# Antibody substitutions against ribonuclease P protein component 4

The target, ribonuclease P protein component 4 from Nitrososphaerota (possibly one domain of it): MKPGAKIVAMERMQILIESAVRNAKSNPILAERHAALARRISSRHKIRMPYHLRMVFCKKCKLFIAPGVNSRFRLGGTPKSVKITCNLCGHTYRKML

The starting antibody Fv: VH: QVQLQESGPGLVKPSETLSLTCTVSGFDVEYFTWHWVRQAPGKGLEWLGVIWLGVITSYNTPFTSRLTISVDTSKNQFSLKLSSVTAADTAVYYCARQLAYSFDHWGQGTLVTVSS VL: EIVLTQSPDFQSVTPKEKVTITCRASQSVGDSLHWYQQKPDQSPKLLIKHASVLESGIPSRFSGSGSGTDFTLTINSLEAEDAATYYCQQNGYLSATFGQGTKLEIK

The two are predicted to dock like this:
Amino acid sequence: MKPGAKIVAMERMQILIESAVRNAKSNPILAERHAALARRISSRHKIRMPYHLRMVFCKKCKLFIAPGVNSRFRLGGTPKSVKITCNLCGHTYRKML
Amino acid sequence: QVQLQESGPGLVKPSETLSLTCTVSGFDVEYFTWHWVRQAPGKGLEWLGVIWLGVITSYNTPFTSRLTISVDTSKNQFSLKLSSVTAADTAVYYCARQLAYSFDHWGQGTLVTVSS
Amino acid sequence: EIVLTQSPDFQSVTPKEKVTITCRASQSVGDSLHWYQQKPDQSPKLLIKHASVLESGIPSRFSGSGSGTDFTLTINSLEAEDAATYYCQQNGYLSATFGQGTKLEIK
């Protein structure tokens, strides 16, 4: 894959995830479509989604989870981490920062 | 069109807290990836930290005990607080936006001098 | 921590010459290596992203190459306005590092 195409794919993944989070409360159908498309870009082009973007998918159930809508994100202390509770499946876990 | 503007006091006393804001236009600050970078006079660029989704932060190791980055969605601003400053913290401070892995928009910078 | 070392630290150059600046990473950064130009009293400006991709609006005399640990910024046919300090940067999303800078001056 050409370097330019990889960069465009990564930029699109970020834009789609940001749009999904922005719309998660007011337009959840659009939010789900954009989150799914970001994942499709990652898998189709075999480009690993950046770590912080992957955080909006539940570790257990794999569904899209927006902070403050269908999930809860809380910053941890030492070492720096985020505690994520998925309100769709009830799983709670930590991601290291 | 995205624009970033740093603001805050130009002079801070030693041992006090340096506090700066970056005002963003063109994009909602809550939903993007935002950085602080500084540059001491005559020196190179030094990355300080990042905030993402208004809540997830990561700081450069030397600053983890002194640095806080936060968001004010009502004013569309993100801010930097650096506690216990010394003369070594005198620098021009920049805010920047990240798209993918590069910093594509930068503020114009603001000089902060730490002096009695 | 990833350390980026640029070479040279300083170079005095003649207009129309080809200029090469290198950046060496202490460990592989893949292609997540970016180049910025900073003119005196100005903020940095993105020139090249992901080692080799020219940012929109940047003159075609700028180019970048490399992957892994060894990267090069090239200016073909230097112009007076290119007098500036150039920084390489790696970004792992959770941290970033800049090289120490390369200052170009016009003879």

The site spans a helical stretch of the target from Pro3 to Arg22, a second patch around Pro50, His52 and Met55, and nonpolar surface that includes Phe73 on a strand and Leu97 in a loop. Antibody residues are marked heavy or light, and numbering is sequential along each chain. All structures and effects here come from comparing computed models, and none is measured. Each candidate is made from, and compared with, the parent sequence, meaning the best design so far.

## 1. Heavy T33H/L53R

Q: Briefly: heavy T33H/L53R and binding?

A: Severely impaired, by prediction. In the parent sequence, heavy Thr33 grazes target Gln14, Glu18 and His52, and heavy Leu53 grazes target Val21, Val56 and Pro67. The candidate cannot be placed reliably. Larger polar side chains may fit poorly here, but neither substitution can be blamed alone.

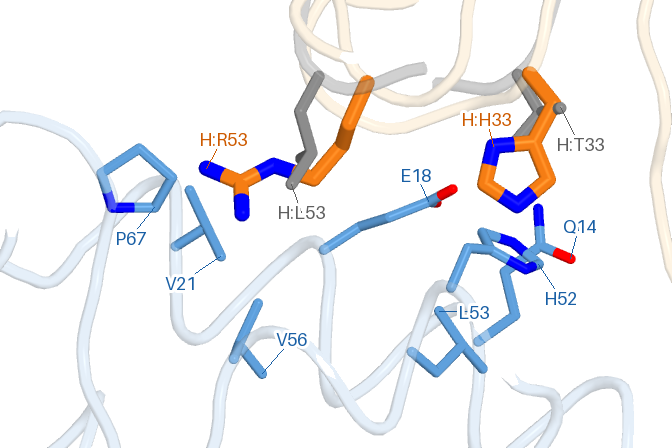
Heavy T33H/L53R laid onto the parent's pose, with old side chains gray, new ones orange, and target residues including Glu18, Val21 and Pro67 blue. The close-ups each come from a single predicted structure, whose polar contacts are dashed; only those that persist from model to model count as bonds in the text.

## 2. Heavy I56N/light H50W

Q: Claim: heavy I56N/light H50W and the parent sequence bind about equally. True or false?

A: False; the candidate is predicted to bind far worse. Heavy Ile56 rests against target Phe73 and Leu97, and light His50 against target Ile7. With both replaced, no dependable pose emerges. Asparagine may be too polar for its patch, or tryptophan too bulky beside the helix.

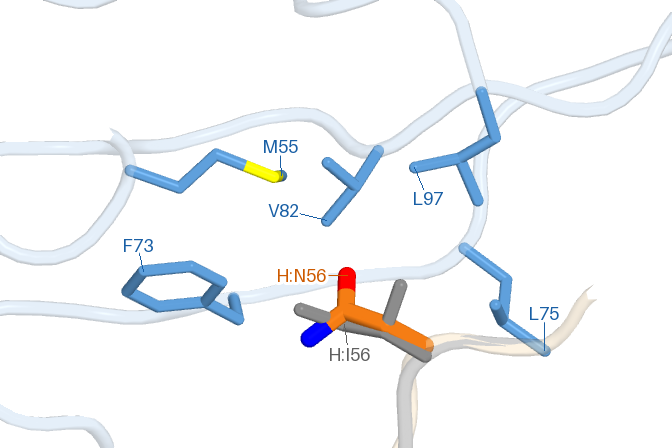
Heavy I56N among target Met55, Phe73, Leu75, Val82 and Leu97.

## 3. Heavy F32N/light V53Y

Q: What happens to binding when the antibody carries heavy F32N/light V53Y?

A: Predicted binding improves, and both substitutions carry forward. Heavy Phe32 presses on target Glu18, which asparagine only brushes. Light position 53 keeps target Ile7 and exchanges Pro3 for Gly4. A small polar residue may suit the acidic neighbor better than a nonpolar ring, though the two effects are not separated.

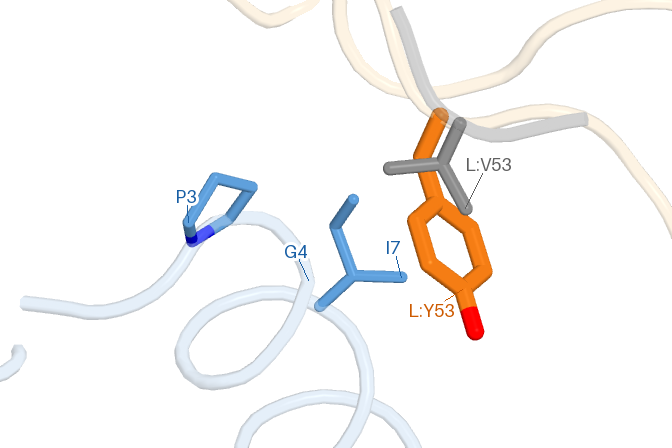
Light V53Y beside target Pro3, Gly4 and Ile7.

## 4. Heavy I56G/light Y93F

Q: Judge heavy I56G/light Y93F: does binding drop?

A: Yes, predicted binding drops steeply. Beforehand, heavy Ile56 covers target Phe73 and Leu97, and light Tyr93 meets target Tyr51; afterward, the pose is too uncertain to read. Glycine removes a whole nonpolar side chain and phenylalanine only a hydroxyl, so the heavy substitution is the likelier, though unproven, cause.

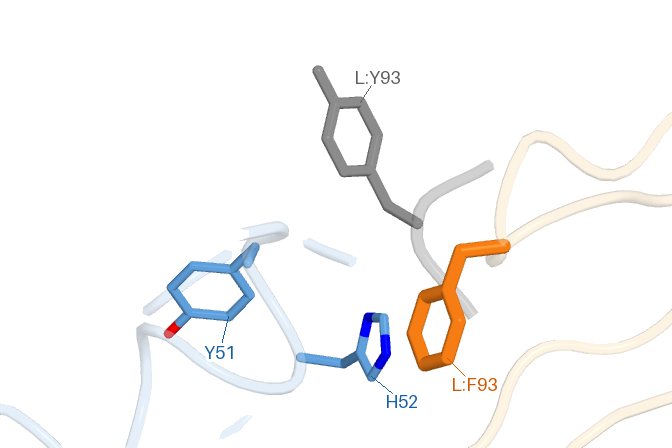
Light Y93F near target Tyr51 and His52.

## 5. Heavy Y31F

Q: Should heavy Y31F be avoided?

A: Not necessarily; it is predicted to be neutral. Either ring lies against target Val21 and Arg22, suggesting that the hydroxyl adds little. The parent sequence keeps tyrosine.

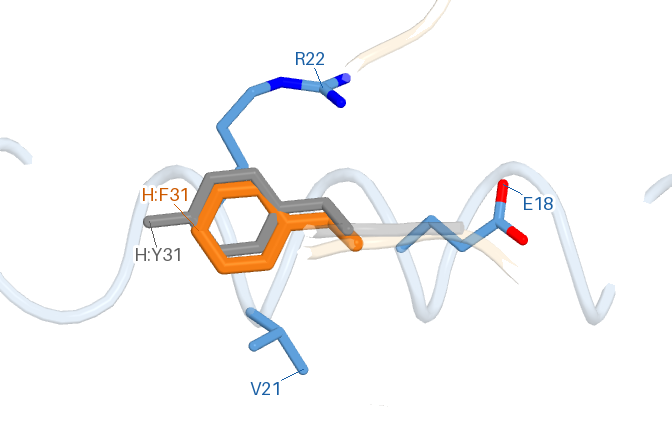
Heavy Y31F with target Glu18, Val21 and Arg22.

## 6. Light Y53F

Q: Briefly: light Y53F and binding?

A: Essentially no predicted effect, so tyrosine stays. Both rings cover target Gly4 and Ile7, and this hydroxyl also seems dispensable. A salt bridge appears between heavy Asp28 and target Arg22 without evident benefit.

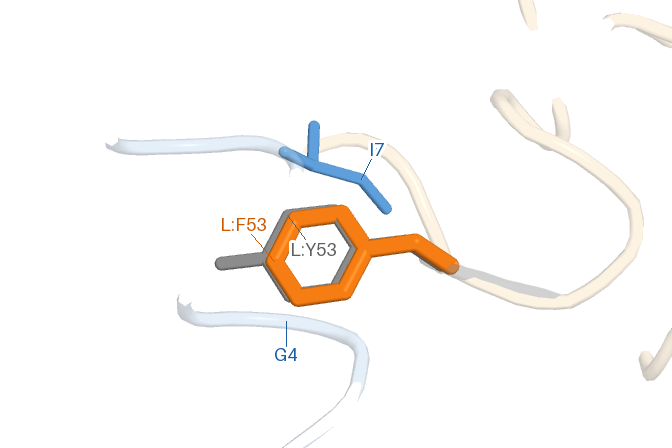
Light Y53F next to target Gly4 and Ile7.

## 7. Heavy W52K/T57D

Q: Claim: heavy W52K/T57D and the parent sequence bind about equally. True or false?

A: False; modelled binding is far worse. Heavy Trp52 spreads across target His52, Leu53, Met55 and Val56, while heavy Thr57 skims target Leu75, Lys80 and Leu97. The candidate has no trustworthy pose. Trading a broad ring for a charge on mostly nonpolar surface is a plausible cause, although the aspartate may contribute.

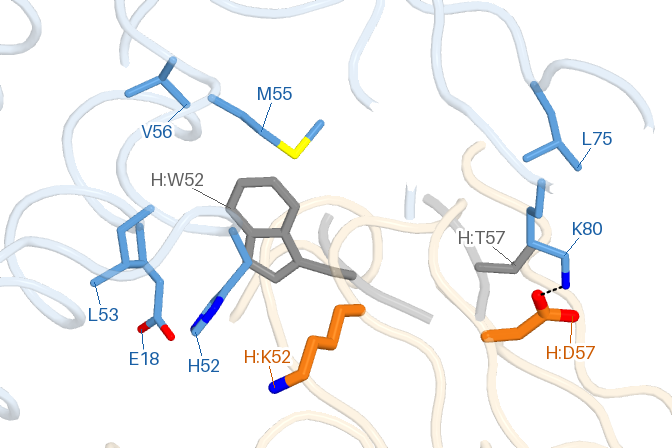
Heavy W52K/T57D with target His52, Leu53, Met55, Val56, Leu75 and Lys80.

## 8. Light S32Y/Y93R

Q: What happens to binding with light S32Y/Y93R?

A: Predicted binding improves greatly, and this becomes the parent sequence. Light Ser32 has no steady partner, whereas tyrosine reaches target Met10. Light Arg93 keeps the old contact with target Tyr51 and adds Leu97, perhaps because its long side chain reaches farther. Elsewhere, heavy Tyr101 gains a hydrogen bond to the target Tyr51 backbone, and heavy Ile56 leaves target Leu97. The credit belongs to the pair.

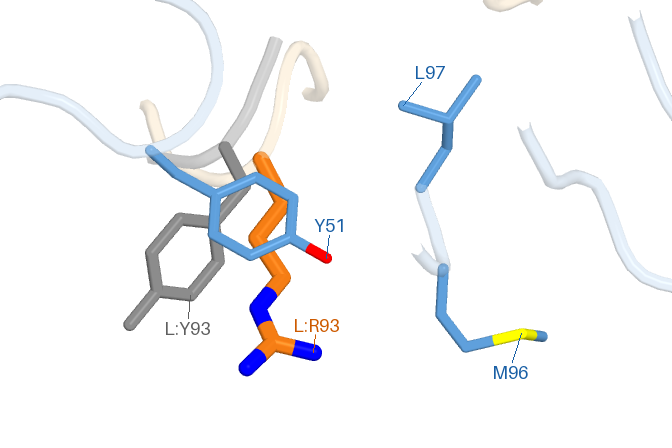
Light Y93R beside target Tyr51, Met96 and Leu97.

## 9. Heavy Y101W/light Y32D

Q: Judge heavy Y101W/light Y32D: does binding drop?

A: Yes, it is predicted to drop. Heavy Trp101 still meets target Met10 and Pro50 but lacks tyrosine's hydrogen bond to the target Tyr51 backbone. Light Asp32 gives up target Met10, and heavy Ala100 loses its packing with target Met10 and Glu11. Looser packing along this helix may explain the decline, with either substitution responsible.

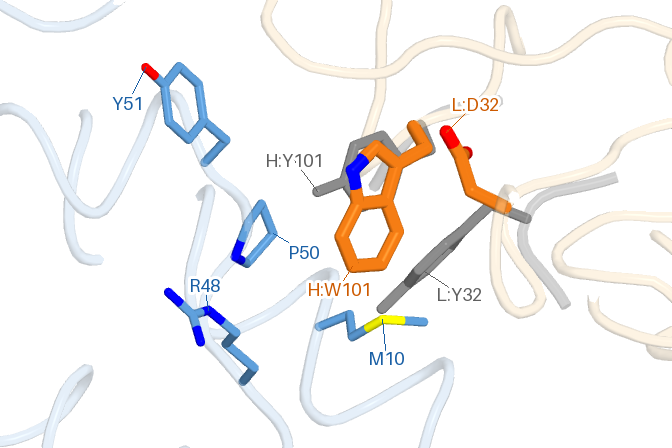
Heavy Y101W/light Y32D around target Met10, Arg48, Pro50 and Tyr51.

## 10. Light Y32K/K49G

Q: Should light Y32K/K49G be avoided?

A: Not necessarily; predicted binding is about level, though the pair is not adopted. Light position 32 loses target Met10, and light framework position 49 loses both target Ile7 and a salt bridge to target Glu11. Heavy Tyr101's hydrogen bond also disappears. The contacts do not explain why these losses cost so little.

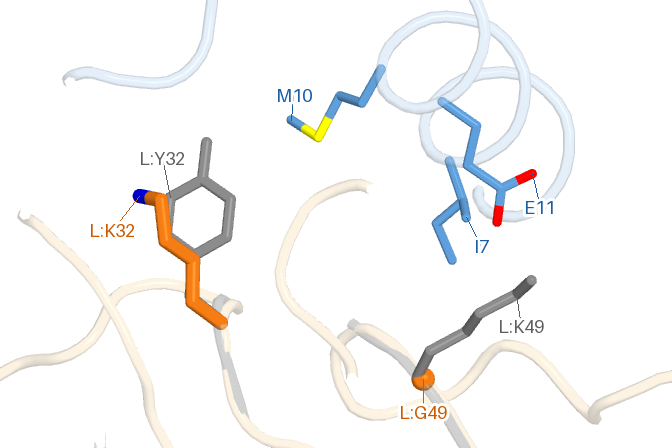
Light Y32K/K49G with target Ile7, Met10 and Glu11.

## 11. Heavy I56F

Q: Briefly: heavy I56F and binding?

A: The substitution is predicted to impair it. Phenylalanine keeps isoleucine's contact with target Phe73 and adds Met55. Nearby, heavy Trp52 gains a hydrogen bond to the target His52 backbone but loses target Leu53, and heavy Leu53 loses target Pro67. The larger ring may unsettle the loop, so being nonpolar seems insufficient here.

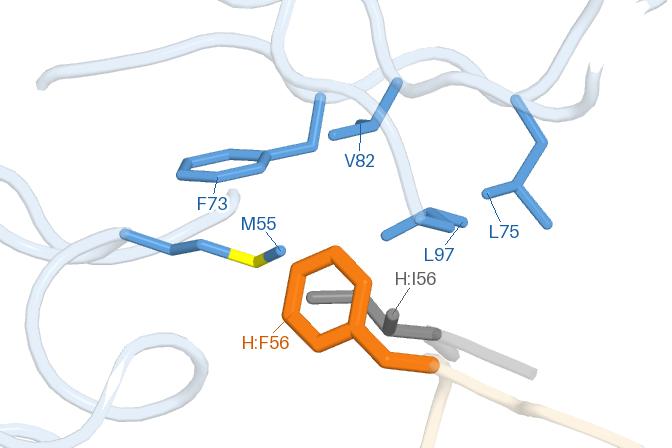
Heavy I56F among target Met55, Phe73, Leu75, Val82 and Leu97.

## 12. Light L94S

Q: Claim: light L94S and the parent sequence bind about equally. True or false?

A: True, according to the prediction, and leucine stays. Light Leu94 touches target His52, while serine touches target Leu97. Heavy Trp52 trades target Leu53 for Leu97, heavy Leu53 trades target Val21 for Val56, heavy Ile56 gains target Val82, and heavy Tyr101 loses its hydrogen bond. These shifts may roughly cancel.

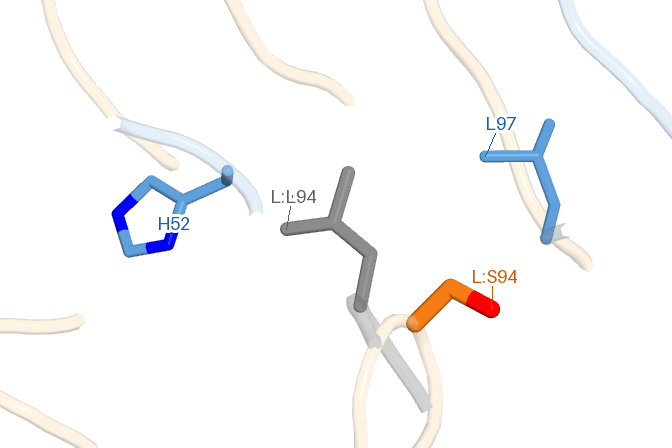
Light L94S near target His52 and Leu97.

## 13. Heavy L53E

Q: What happens to binding when the antibody carries heavy L53E?

A: It is expected to deteriorate sharply. Heavy Leu53 nestles against target Val21 and Pro67, whereas glutamate only brushes target Glu18 and Val21. The substitution probably sacrifices nonpolar packing while bringing two negative charges together. This fits candidate 1, which also puts a charge here.

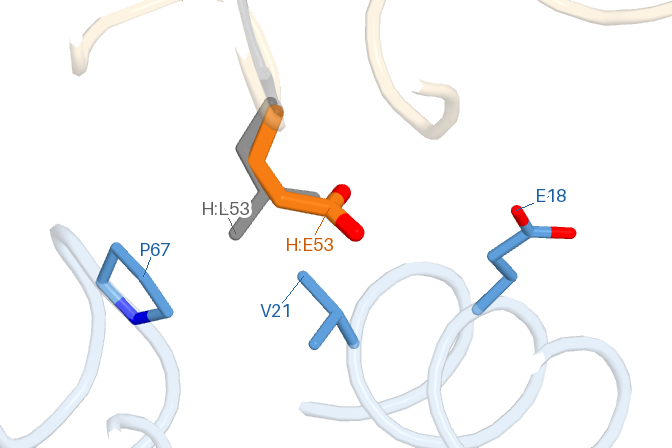
Heavy L53E with target Glu18, Val21 and Pro67.

## 14. Light Y53H

Q: Judge light Y53H: does binding drop?

A: No, computed binding holds steady, and the parent sequence is unchanged. Tyrosine covers target Gly4 and Ile7, histidine only Ile7. The target Gly4 contact therefore seems to matter little.

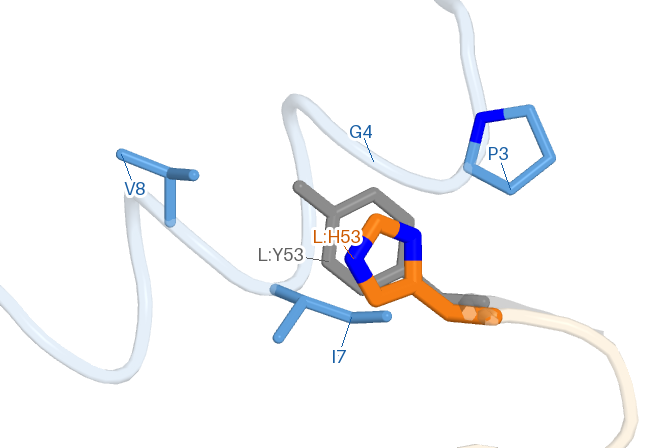
Light Y53H beside target Pro3, Gly4, Ile7 and Val8.

## 15. Heavy S58L/light Y53V

Q: Should heavy S58L/light Y53V be avoided?

A: No, the pair boosts predicted binding and carries forward. Heavy Ser58 hardly reaches target Lys80, but leucine lies against both Lys80 and Leu97. Light position 53, valine once more, adds target Pro3 to Gly4 and Ile7. Heavy Ile56 regains target Leu97, and light Arg93 picks up target Met96. Fuller nonpolar coverage around target Leu97 is a plausible reason, but neither substitution is tested alone.

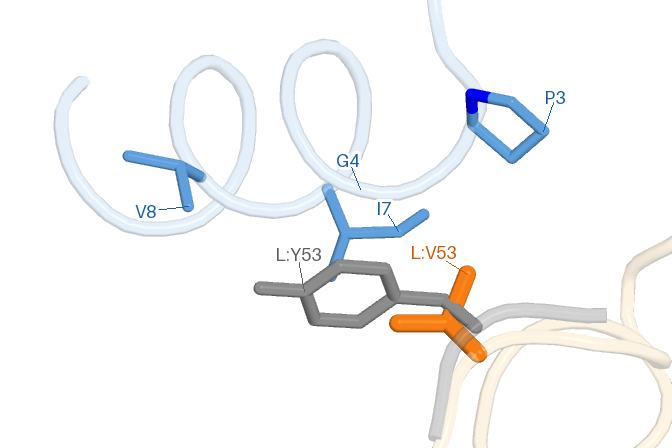
Light Y53V beside target Pro3, Gly4, Ile7 and Val8.

## 16. Heavy S102Y

Q: Briefly: heavy S102Y and binding?

A: It improves in the model, and the substitution is kept. Heavy Ser102 makes no lasting contact, while tyrosine both leans on target Glu11 and hydrogen-bonds to it, probably thanks to its greater reach. Heavy Asn32 and Trp52 also gain hydrogen bonds, to target Glu18 and the target His52 backbone respectively. These gains apparently outweigh heavy Asp28 nearing the like-charged target Glu18, heavy Trp52 leaving target Leu53, and heavy Ala100 leaving target Met10.

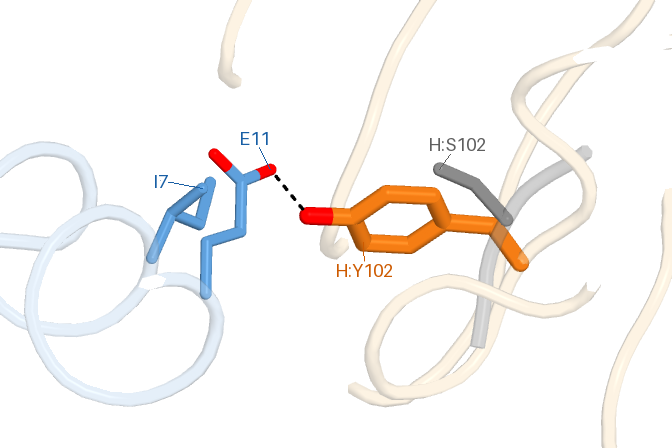
Heavy S102Y with target Ile7 and Glu11.

## 17. Heavy L58V/light Y32A

Q: Claim: heavy L58V/light Y32A and the parent sequence bind about equally. True or false?

A: True; predicted binding is about equal, and the pair is not adopted. Heavy Val58 preserves leucine's contacts with target Lys80 and Leu97. Light Tyr32 by now only grazes target Lys6, so alanine, which has no steady partner, probably gives up little. Packing of heavy Ile56 with target Leu97 and of heavy Tyr102 with target Glu11 lapses without clear cost.

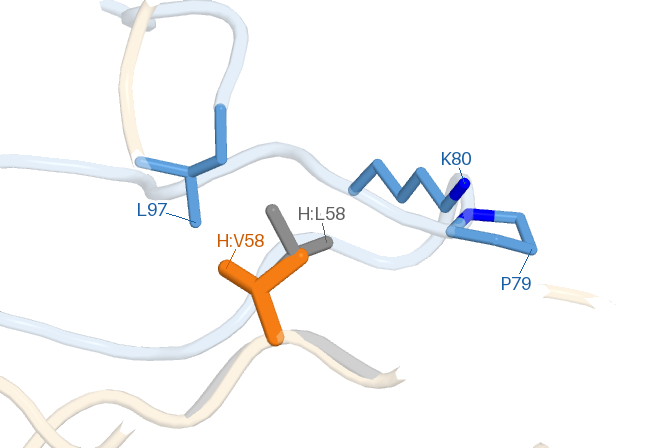
Heavy L58V near target Pro79, Lys80 and Leu97.

## The best design

Candidate 16 is the best overall and is predicted to bind far better than the start. It carries heavy F32N/S58L/S102Y and light S32Y/Y93R, with light position 53 back at its original valine.

Its sequence: VH: QVQLQESGPGLVKPSETLSLTCTVSGFDVEYNTWHWVRQAPGKGLEWLGVIWLGVITLYNTPFTSRLTISVDTSKNQFSLKLSSVTAADTAVYYCARQLAYYFDHWGQGTLVTVSS VL: EIVLTQSPDFQSVTPKEKVTITCRASQSVGDYLHWYQQKPDQSPKLLIKHASVLESGIPSRFSGSGSGTDFTLTINSLEAEDAATYYCQQNGRLSATFGQGTKLEIK

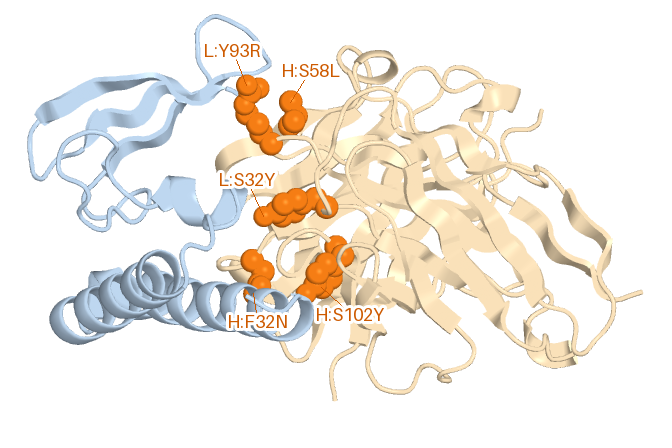
The whole final complex, with the target pale blue, the antibody pale orange, and side chains that differ from the start as orange spheres.

## What this target wants from a binder

The predictions favor well-fitted nonpolar side chains in the second heavy-chain binding loop. Heavy Trp52 offers a broad ring to target His52, Met55 and Val56, and heavy Leu53 covers target Val21 and Pro67. Heavy Ile56 brings a branched aliphatic group to target Phe73, Leu75, Val82 and Leu97. Leucine or valine at heavy position 58 extends this surface over target Lys80 and Leu97.

Along the target's first helix, they favor hydrogen-bonding partners, most clearly heavy Tyr102 at target Glu11. The best model also has heavy Asn32 bonded to target Glu18, the backbone of heavy Gln98 and Ala100 bonded to target Gln14, and heavy Tyr101 resting on target Met10 and Pro50. The long side chain of light Arg93 spans target Tyr51, Met96 and Leu97, although it and heavy Asn32 each arrive as half of a pair.

There is more freedom at heavy position 31, which accepts phenylalanine, and at light positions 32, 49, 53 and 94, where some replacements leave predicted binding level.

The predictions argue against charge at heavy position 53, especially glutamate, and against phenylalanine at heavy position 56. On the weaker evidence of paired substitutions, they also disfavor glycine or asparagine at heavy position 56, the charges of heavy W52K/T57D, and heavy Y101W/light Y32D.